Interviewer: The target is a helix-turn-helix transcriptional regulator from Actinomycetes.

Target sequence: MPSDDGRETDPRALRALAHPVRLDLLRLLEAEGALTASRAAELLGLTPKVCSYHLQLLARYGVVEETGEGKGRARPWRLAPRRASYVHRPREDPATADAFARTMPARDARTVEAFIDRRHGLPPEWRNVSTLSSNTLRLPPDRLRALGRDLTEVLDRYRTDAEPPADPASPAGPDGPDGPDGPDARPVQTMLYAVPVEPAGVTEEDEDMI

Starting minibinder: MIYNFYSRNERLQMLLIFQLLIAKYPDLEIVLHSDNTIDVYDEDGKKLLMRVYKKDGKIIEER

Backbone model:
């Protein structure tokens, strides 16, 4: 086999990923290396019992494992040392693929809702700089494809992690307060969806909702 | 095309790209390999249409 073992991966492994809590746990384990269920629960705002349930389900599919360190229930979890391959075959299990895909907008909605709940506590310079927009356009498919390219190019001009300058004059040095990790910079989540919607027949119900 | 998810962890970044590609291409077979390469095939899983991977900090899409 010239590539990895993707063809031999259990297709049920994608089902383990088709839940937002389990994706969040994988994110945490990738970032932290290893976590107890209690620590993961603190970070996610969940209970240790809920996190343990999801970790055990991920372990059933070989995605995570308990470490040999620690005692009993306090043993940390980590990603399994062998990285899994994942396969989506649209004709074999479209429901799992849909559930997996659906976790992306669900997570993004939670991010926006958290901003709405907490925006009044932002420092003054952050209170009016966010962008929220909702638009409906009429586009044929080639123009929708072009719109997607154009929007991606705009975002690319703001990338900060691809090619950081090796400039010693940067204030990000050990003694500089204004570097890329400076106190005025925050992570900013962008979310970009341009999708066709059902042609809205203009109905009185639709008009009343506007 | 740019898939720049917040993460210093390449595996997580590629998993999120894999998720986006499944949402974007409902009819295609898509594989995320253990080496963090994503292959996109036609609906029968026979013809490679696109490969996505990270090189030098950039996400590369090859056809």
């Amino acid at each position: 086999m010239p590539s990895d073992d993707g063809r031999e991966t259990d297709p049920r492994a994608l089902r383990a990923l088709a839940h937002p809590v389990r994706l969040d746990l994988l994110r945490l384990l990738e970032a932290e290396g290893a976590l107890t269920a209690s620590r993961a629960a603190e970070l996610l705002g969940l209970t240790p019992k809920v996190c343990s349930y999801h970790l055990q389900l991920l372990a059933r599919y070989g995605v995570v494992e308990e470490t040999g360190e620690g005692k009993g229930r306090a043993r940390p979890w980590r990603l399994a040392p062998r990285r899994a391959s994942y396969v989506h075959r649209p004709r074999e299990d479209p429901a799992t693929a849909d559930a997996f895909a659906r976790t992306m907008p669900a997570r993004d909605a939670r991010t926006v809702e958290a901003f709405i709940d907490r925006r009044h506590g932002l420092p003054p310079e952050w209170r009016n700089v966010s962008t929220l927009s909702s638009n409906t356009l009429r586009l044929p498919p080639d123009r929708l494809r072009a719109l997607g390219r154009d929007l991606t190019e705009v975002l690319d001009r703001y990338r900060t992690d691809a090619e950081p300058p090796a400039d010693p004059a940067s204030p990000a040095g050990p003694d500089g307060p204004d570097g890329p990790d400076g106190p005025d910079a925050r992570p900013v989540q962008t979310m970009l969806y341009a999708v066709p919607v059902e042609p809205a027949g203009v109905t009185e119900e639709d008009e009343d909702m506007i | 095309m740019i898939y720049n998810f917040y993460s210093r962890n390449e595996r997580l970044q590629m998993l999120l790209i894999f998720q986006l590609l499944i949402a974007k291409y409902p009819d295609l077979e898509i594989v995320l390999h253990s080496d963090n390469t994503i292959d996109v095939y036609d609906e029968d899983g026979k013809k490679l249409l696109m490969r996505v991977y990270k090189k030098d900090g950039k996400i590369i899409e090859e056809r």

All structures and binding effects discussed here are computed, not measured.

The first candidate is F18M, in the binder's first helix, where F18 rests against the target's L14, Y86 and F100. What happens?

Designer: Predicted binding is essentially unchanged. Methionine keeps L14 and Y86 and trades F100 for V87, so an aromatic ring seems optional.

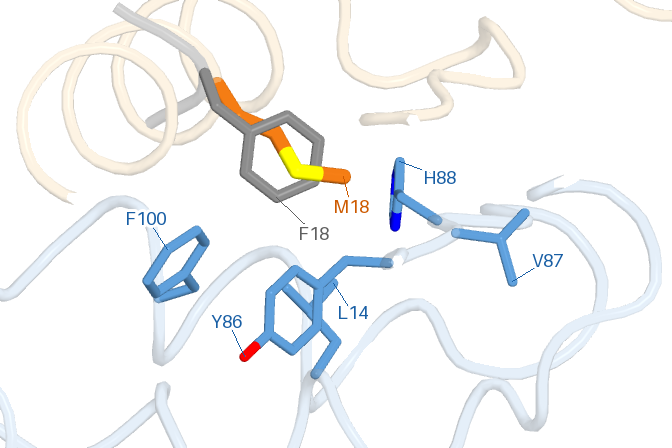
F18M beside target L14, Y86, V87 and F100, with the old side chain gray, the new one orange and target residues blue. Only one of the repeated predictions is pictured each time, with dashes for its possible hydrogen bonds; some don't hold up in repeat predictions, and the text doesn't count them.

Interviewer: And I30E? In the binder's first strand, I30 makes a backbone hydrogen bond with target H88.

Designer: A large predicted loss, with no reliable placement for the binder. A charge near the target's L14 and Y86 probably disrupts the strand pairing.

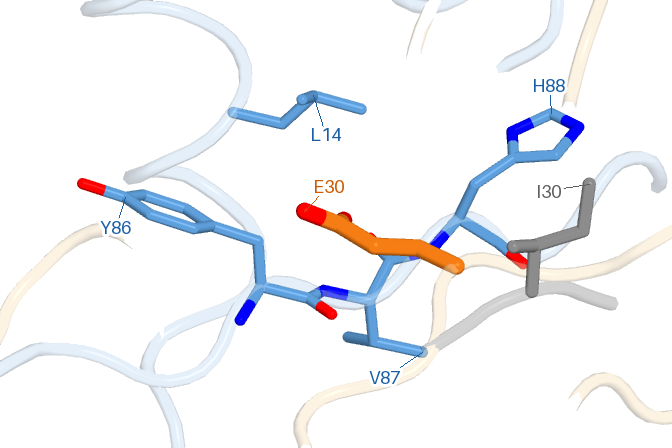
I30E overlaid on the reference pose, with target L14, Y86, V87 and H88.

Interviewer: What about L12Q/L28I/D44I? Helical L12 lies against target R27 and E30. In the loops, L28 grazes target H88 and P90, and D44 forms a salt bridge with R91.

Designer: Predicted binding holds level. Q12 keeps only R27 and the salt bridge goes, while I28's backbone bonds to H88. The changes may offset one another.

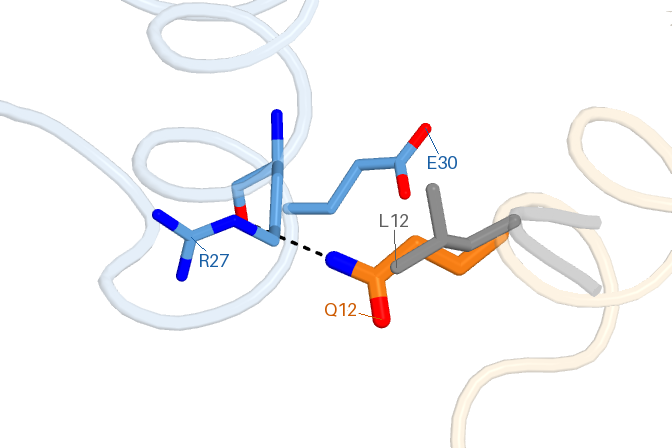
L12Q with target R27 and E30.

Interviewer: Suppose that same leucine becomes isoleucine, L12I?

Designer: The prediction hardly moves. I12 touches target L26, E30 and L79, so this spot apparently accepts different shapes.

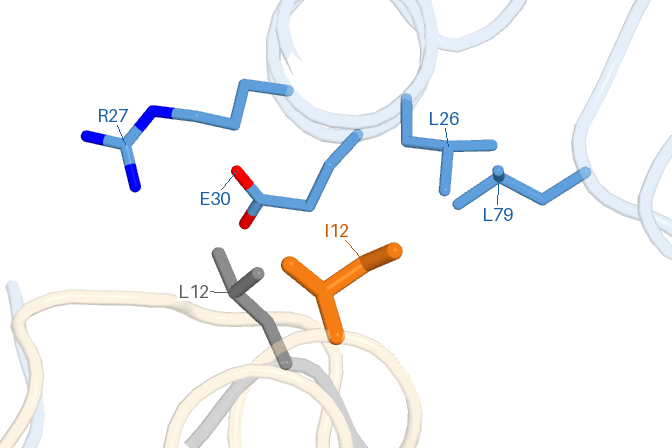
L12I with target L26, R27, E30 and L79.

Interviewer: N4F changes a loop residue that brushes target R159. Any effect?

Designer: None to speak of in the prediction. The ring finds no lasting partner.

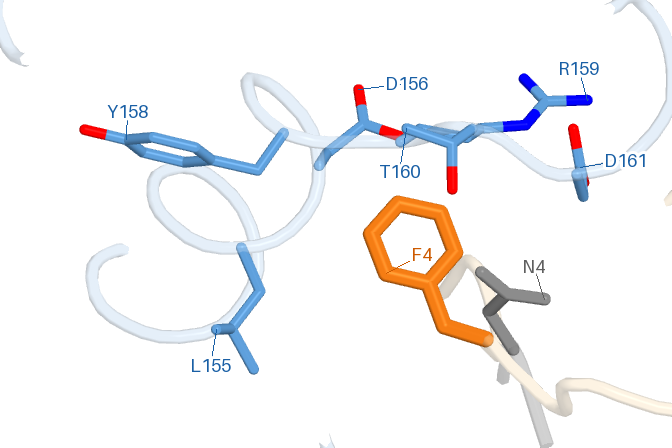
N4F near target D156, R159 and D161.

Interviewer: Take N4Y/Q19M/L32R/D56H. Besides N4, it replaces helical Q19, which contacts target F100 and M104 and hydrogen-bonds to F100 and T103. Strand residue L32 pairs with and leans on target Y86, while loop residue D56 has no stable contact.

Designer: That is predicted to diminish binding. Y4 reaches D161, H56 skims A162, and M19 trades hydrogen bonds for contact with L17 and L23. R32 keeps the backbone pairing but loses the packing on Y86, a plausible cost, though no swap is isolated.

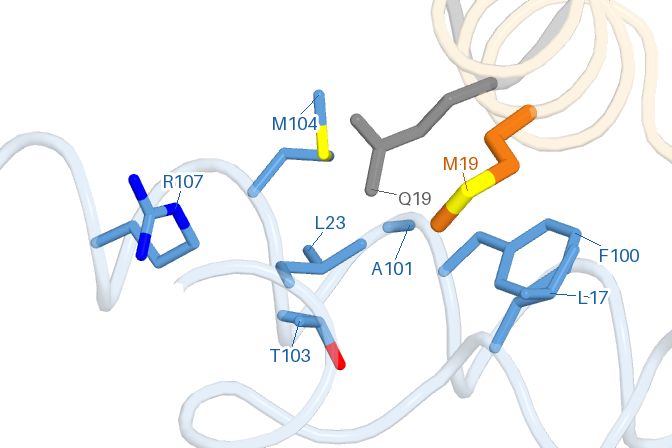
Q19M with target L17, L23, F100, T103 and M104.

Interviewer: How about H33N, at a strand position lightly touching target S3, D4, A84 and S85?

Designer: A predicted tie. Asparagine still grazes A84 and S85, suggesting this side chain contributes little.

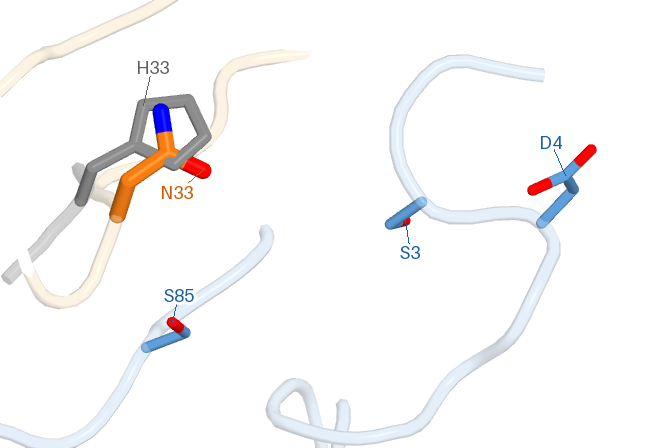
H33N with target S3, D4 and S85.

Interviewer: Now R11K/L15Y/I22M/E29D. In the helix, R11 touches target E30 and R83 and bonds to A84's backbone, L15 meets Y86, and I22 meets H88, A97 and F100. Strand residue E29 forms a salt bridge with target R89.

Designer: A predicted loss, and the binder shifts. K11 bonds to A80 and R83 instead, Y15 adds L17, M22 trades A97 for L14, and D29 loses the salt bridge. The combined changes may unseat the helix.

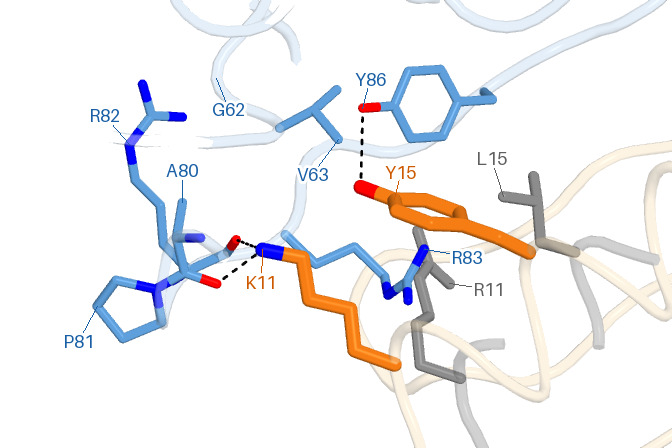
R11K and L15Y with target A80, R83 and Y86.

Interviewer: And F5E, where the loop phenylalanine has no consistent target contact?

Designer: A predicted gain, making this the reference. E5 has no steady partner here either, so its contacts don't explain the result. Binder S7 gains a hydrogen bond to target E30, while F18 loses contact with F100.

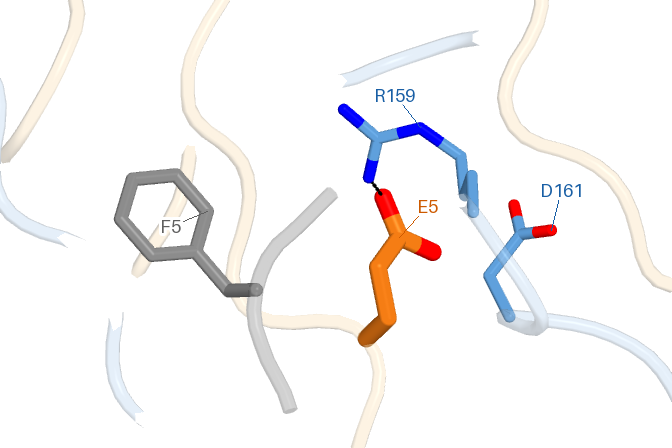
F5E near target R159 and D161.

Interviewer: Building on E5, what about R8Y/L12F/A23G/S34F? The loop backbones of R8 and S34 bond to target E30 and S85, respectively. L12 now touches target L26, E30 and L79, and helical A23 touches A101.

Designer: These are predicted to diminish binding. F12 reaches R27 and F34 reaches R83, but Y8 loses its hydrogen bond and G23 scarcely meets A101. Glycine might also loosen the helix, though blame can't be assigned.

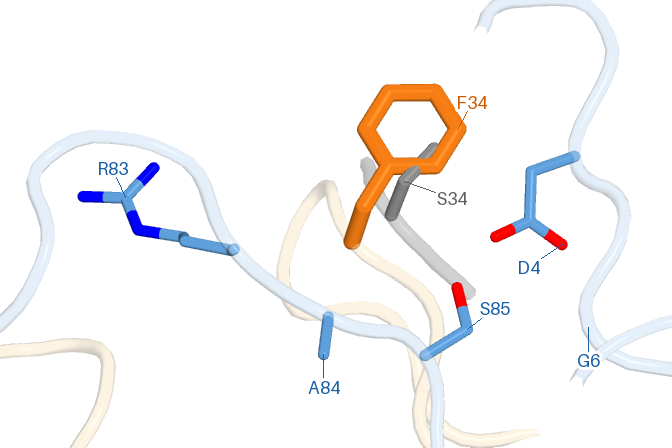
S34F with target R83, A84 and S85.

Interviewer: Consider R11E/F18R/L28V. R11 bonds to target A84, F18 sits against L14 and Y86, and L28 skims H88 and P90.

Designer: The predicted loss is large, although E11 forms a salt bridge with R82 and V28 changes little. R18 keeps Y86 but loses L14. I suspect a charge is poorly tolerated in that nonpolar patch, but the swaps come together.

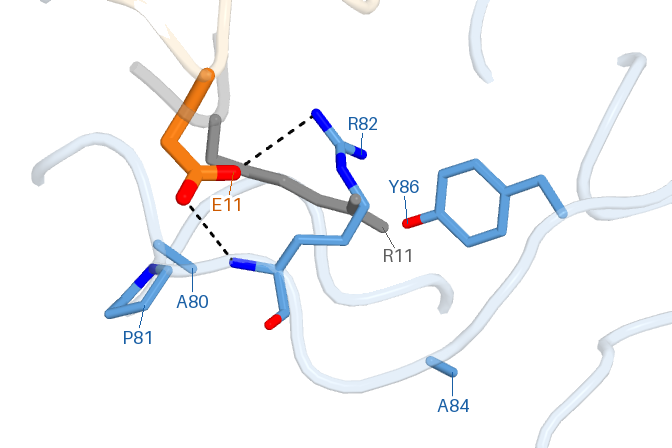
R11E with target P81, R82 and A84.

Interviewer: What of R11H/L28S/E29V? R11 and L28 start as just described, and E29 now lies against target V87 and R89.

Designer: This is predicted to boost binding, and it becomes the reference. H11 keeps the A84 bond and nestles against R83 and A84. S28 remains peripheral, and V29 retains R89. Mostly neutral histidine may suit this arginine-rich loop, although its share of the gain is unknown.

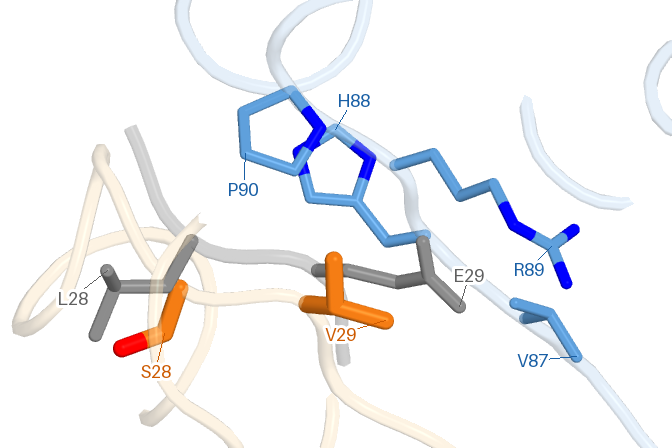
E29V and L28S with target V87, H88, R89 and P90.

Interviewer: And S34E? The serine contacts target R83, and its backbone bonds to S85.

Designer: No appreciable predicted change. E34 loses that bond and lies against A84 and S85, apparently an even trade.

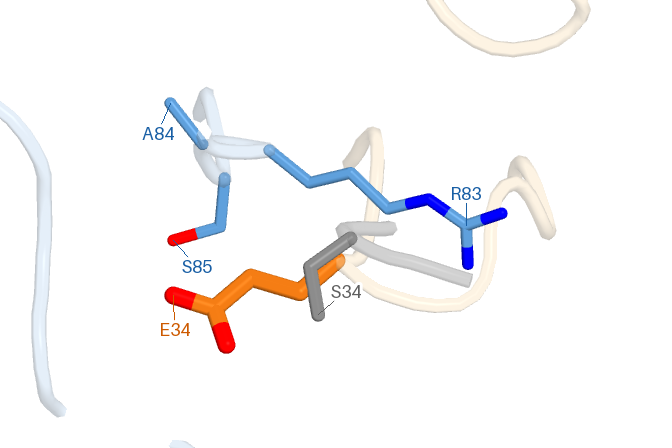
S34E with target R83, A84 and S85.

Interviewer: How does F18M/Q19G/K24Q/I30V fare? F18 touches target L14 and Y86, while Q19 touches L23 and F100 and bonds to T103. Helical K24 has no regular partner, and I30 pairs with target H88.

Designer: It gives a predicted gain and is the new reference. M18 adds V87, V30 preserves the pairing, and Q24 stays free. G19 hardly reaches F100, but binder A23 now rests there, so removing bulk may let the helix settle. F18M alone was neutral earlier, and no single swap can claim the gain.

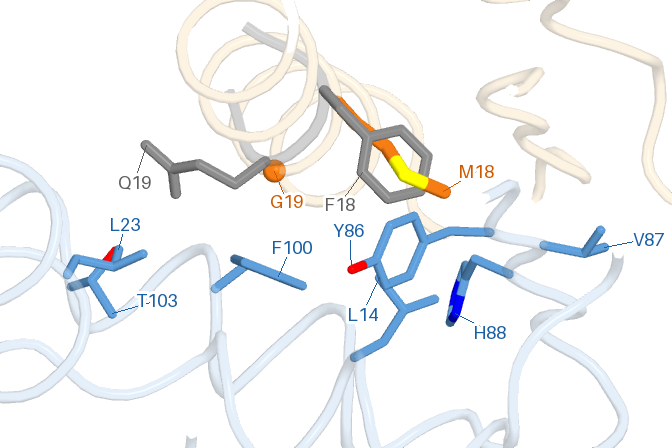
F18M and Q19G with target L14, L23, Y86, V87, F100 and T103.

Interviewer: What about Y6V/R8E/L16P/D27A? In the loops, Y6 lies on target E163 and P164, R8 bonds to E30, and D27 brushes P90. Helical L16 meets target R27.

Designer: They are predicted to diminish binding sharply. V6 and E8 lose their partners, P16 only grazes L23 and L26, and A27 still brushes P90. Proline probably distorts the helix, though the lost loop contacts may matter too.

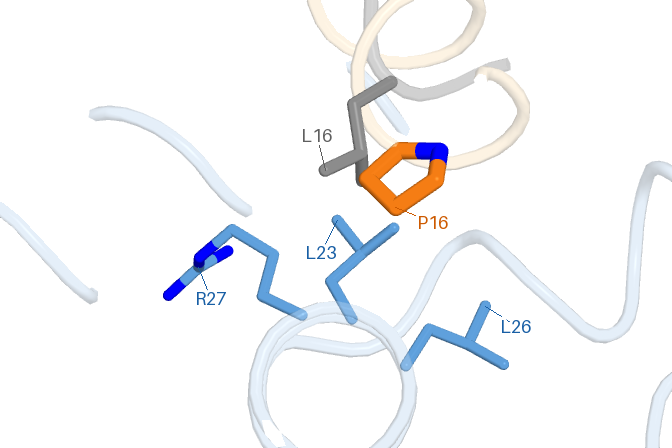
L16P with target L23, L26 and R27.

Interviewer: And L16M, replacing that same leucine beside target R27?

Designer: Predicted binding stays about even. Methionine suits a helix and adds L23 and L26, but binder E5 loses a salt bridge it makes with R27 in the reference, perhaps cancelling the benefit.

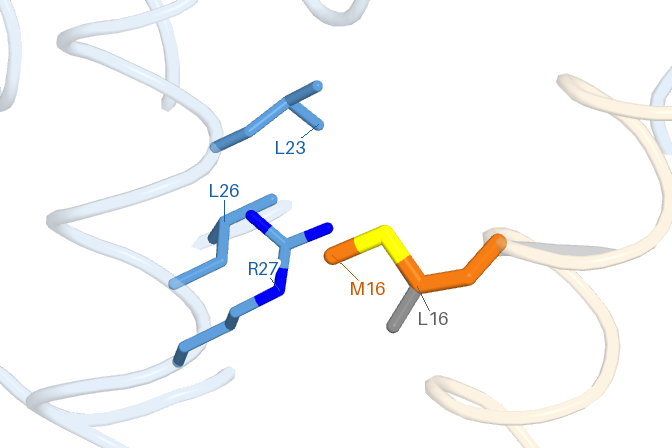
L16M with target L23, L26 and R27.

Interviewer: Which design comes out best?

Designer: The one combining F5E, R11H/L28S/E29V and F18M/Q19G/K24Q/I30V. It shows a large predicted gain over the start, with a confidently modelled interface.

Its sequence: MIYNEYSRNEHLQMLLIMGLLIAQYPDSVVVLHSDNTIDVYDEDGKKLLMRVYKKDGKIIEER

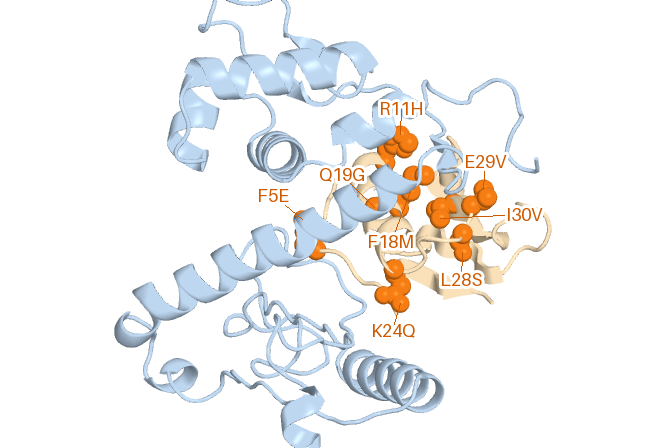
The final complex, with the target pale blue, the binder pale orange and the changed side chains as orange spheres.

Interviewer: So what does this target want?

Designer: The predictions favor a nonpolar helix face beside a paired strand. Binder V30 and L32 bond through their backbones to target H88 and Y86, with V31 against V87. L15, M18, I22 and A23 cover the patch formed by target L14, L17, Y86, F100 and A101. Position 18 accepts methionine or phenylalanine, and 30 valine or isoleucine.

Around that core, the favored design has glycine at 19 and histidine at 11, beside target R83 and A84. Its acidic residues face arginines: binder E5 meets target R27 and R107, while E43 and D44 meet R91. Positions 12, 33 and 34 look more forgiving.

The clearest thing to avoid is glutamate at 30. Arginine at 18 or 32 and proline at 16 are also suspect, though each appears only alongside other swaps.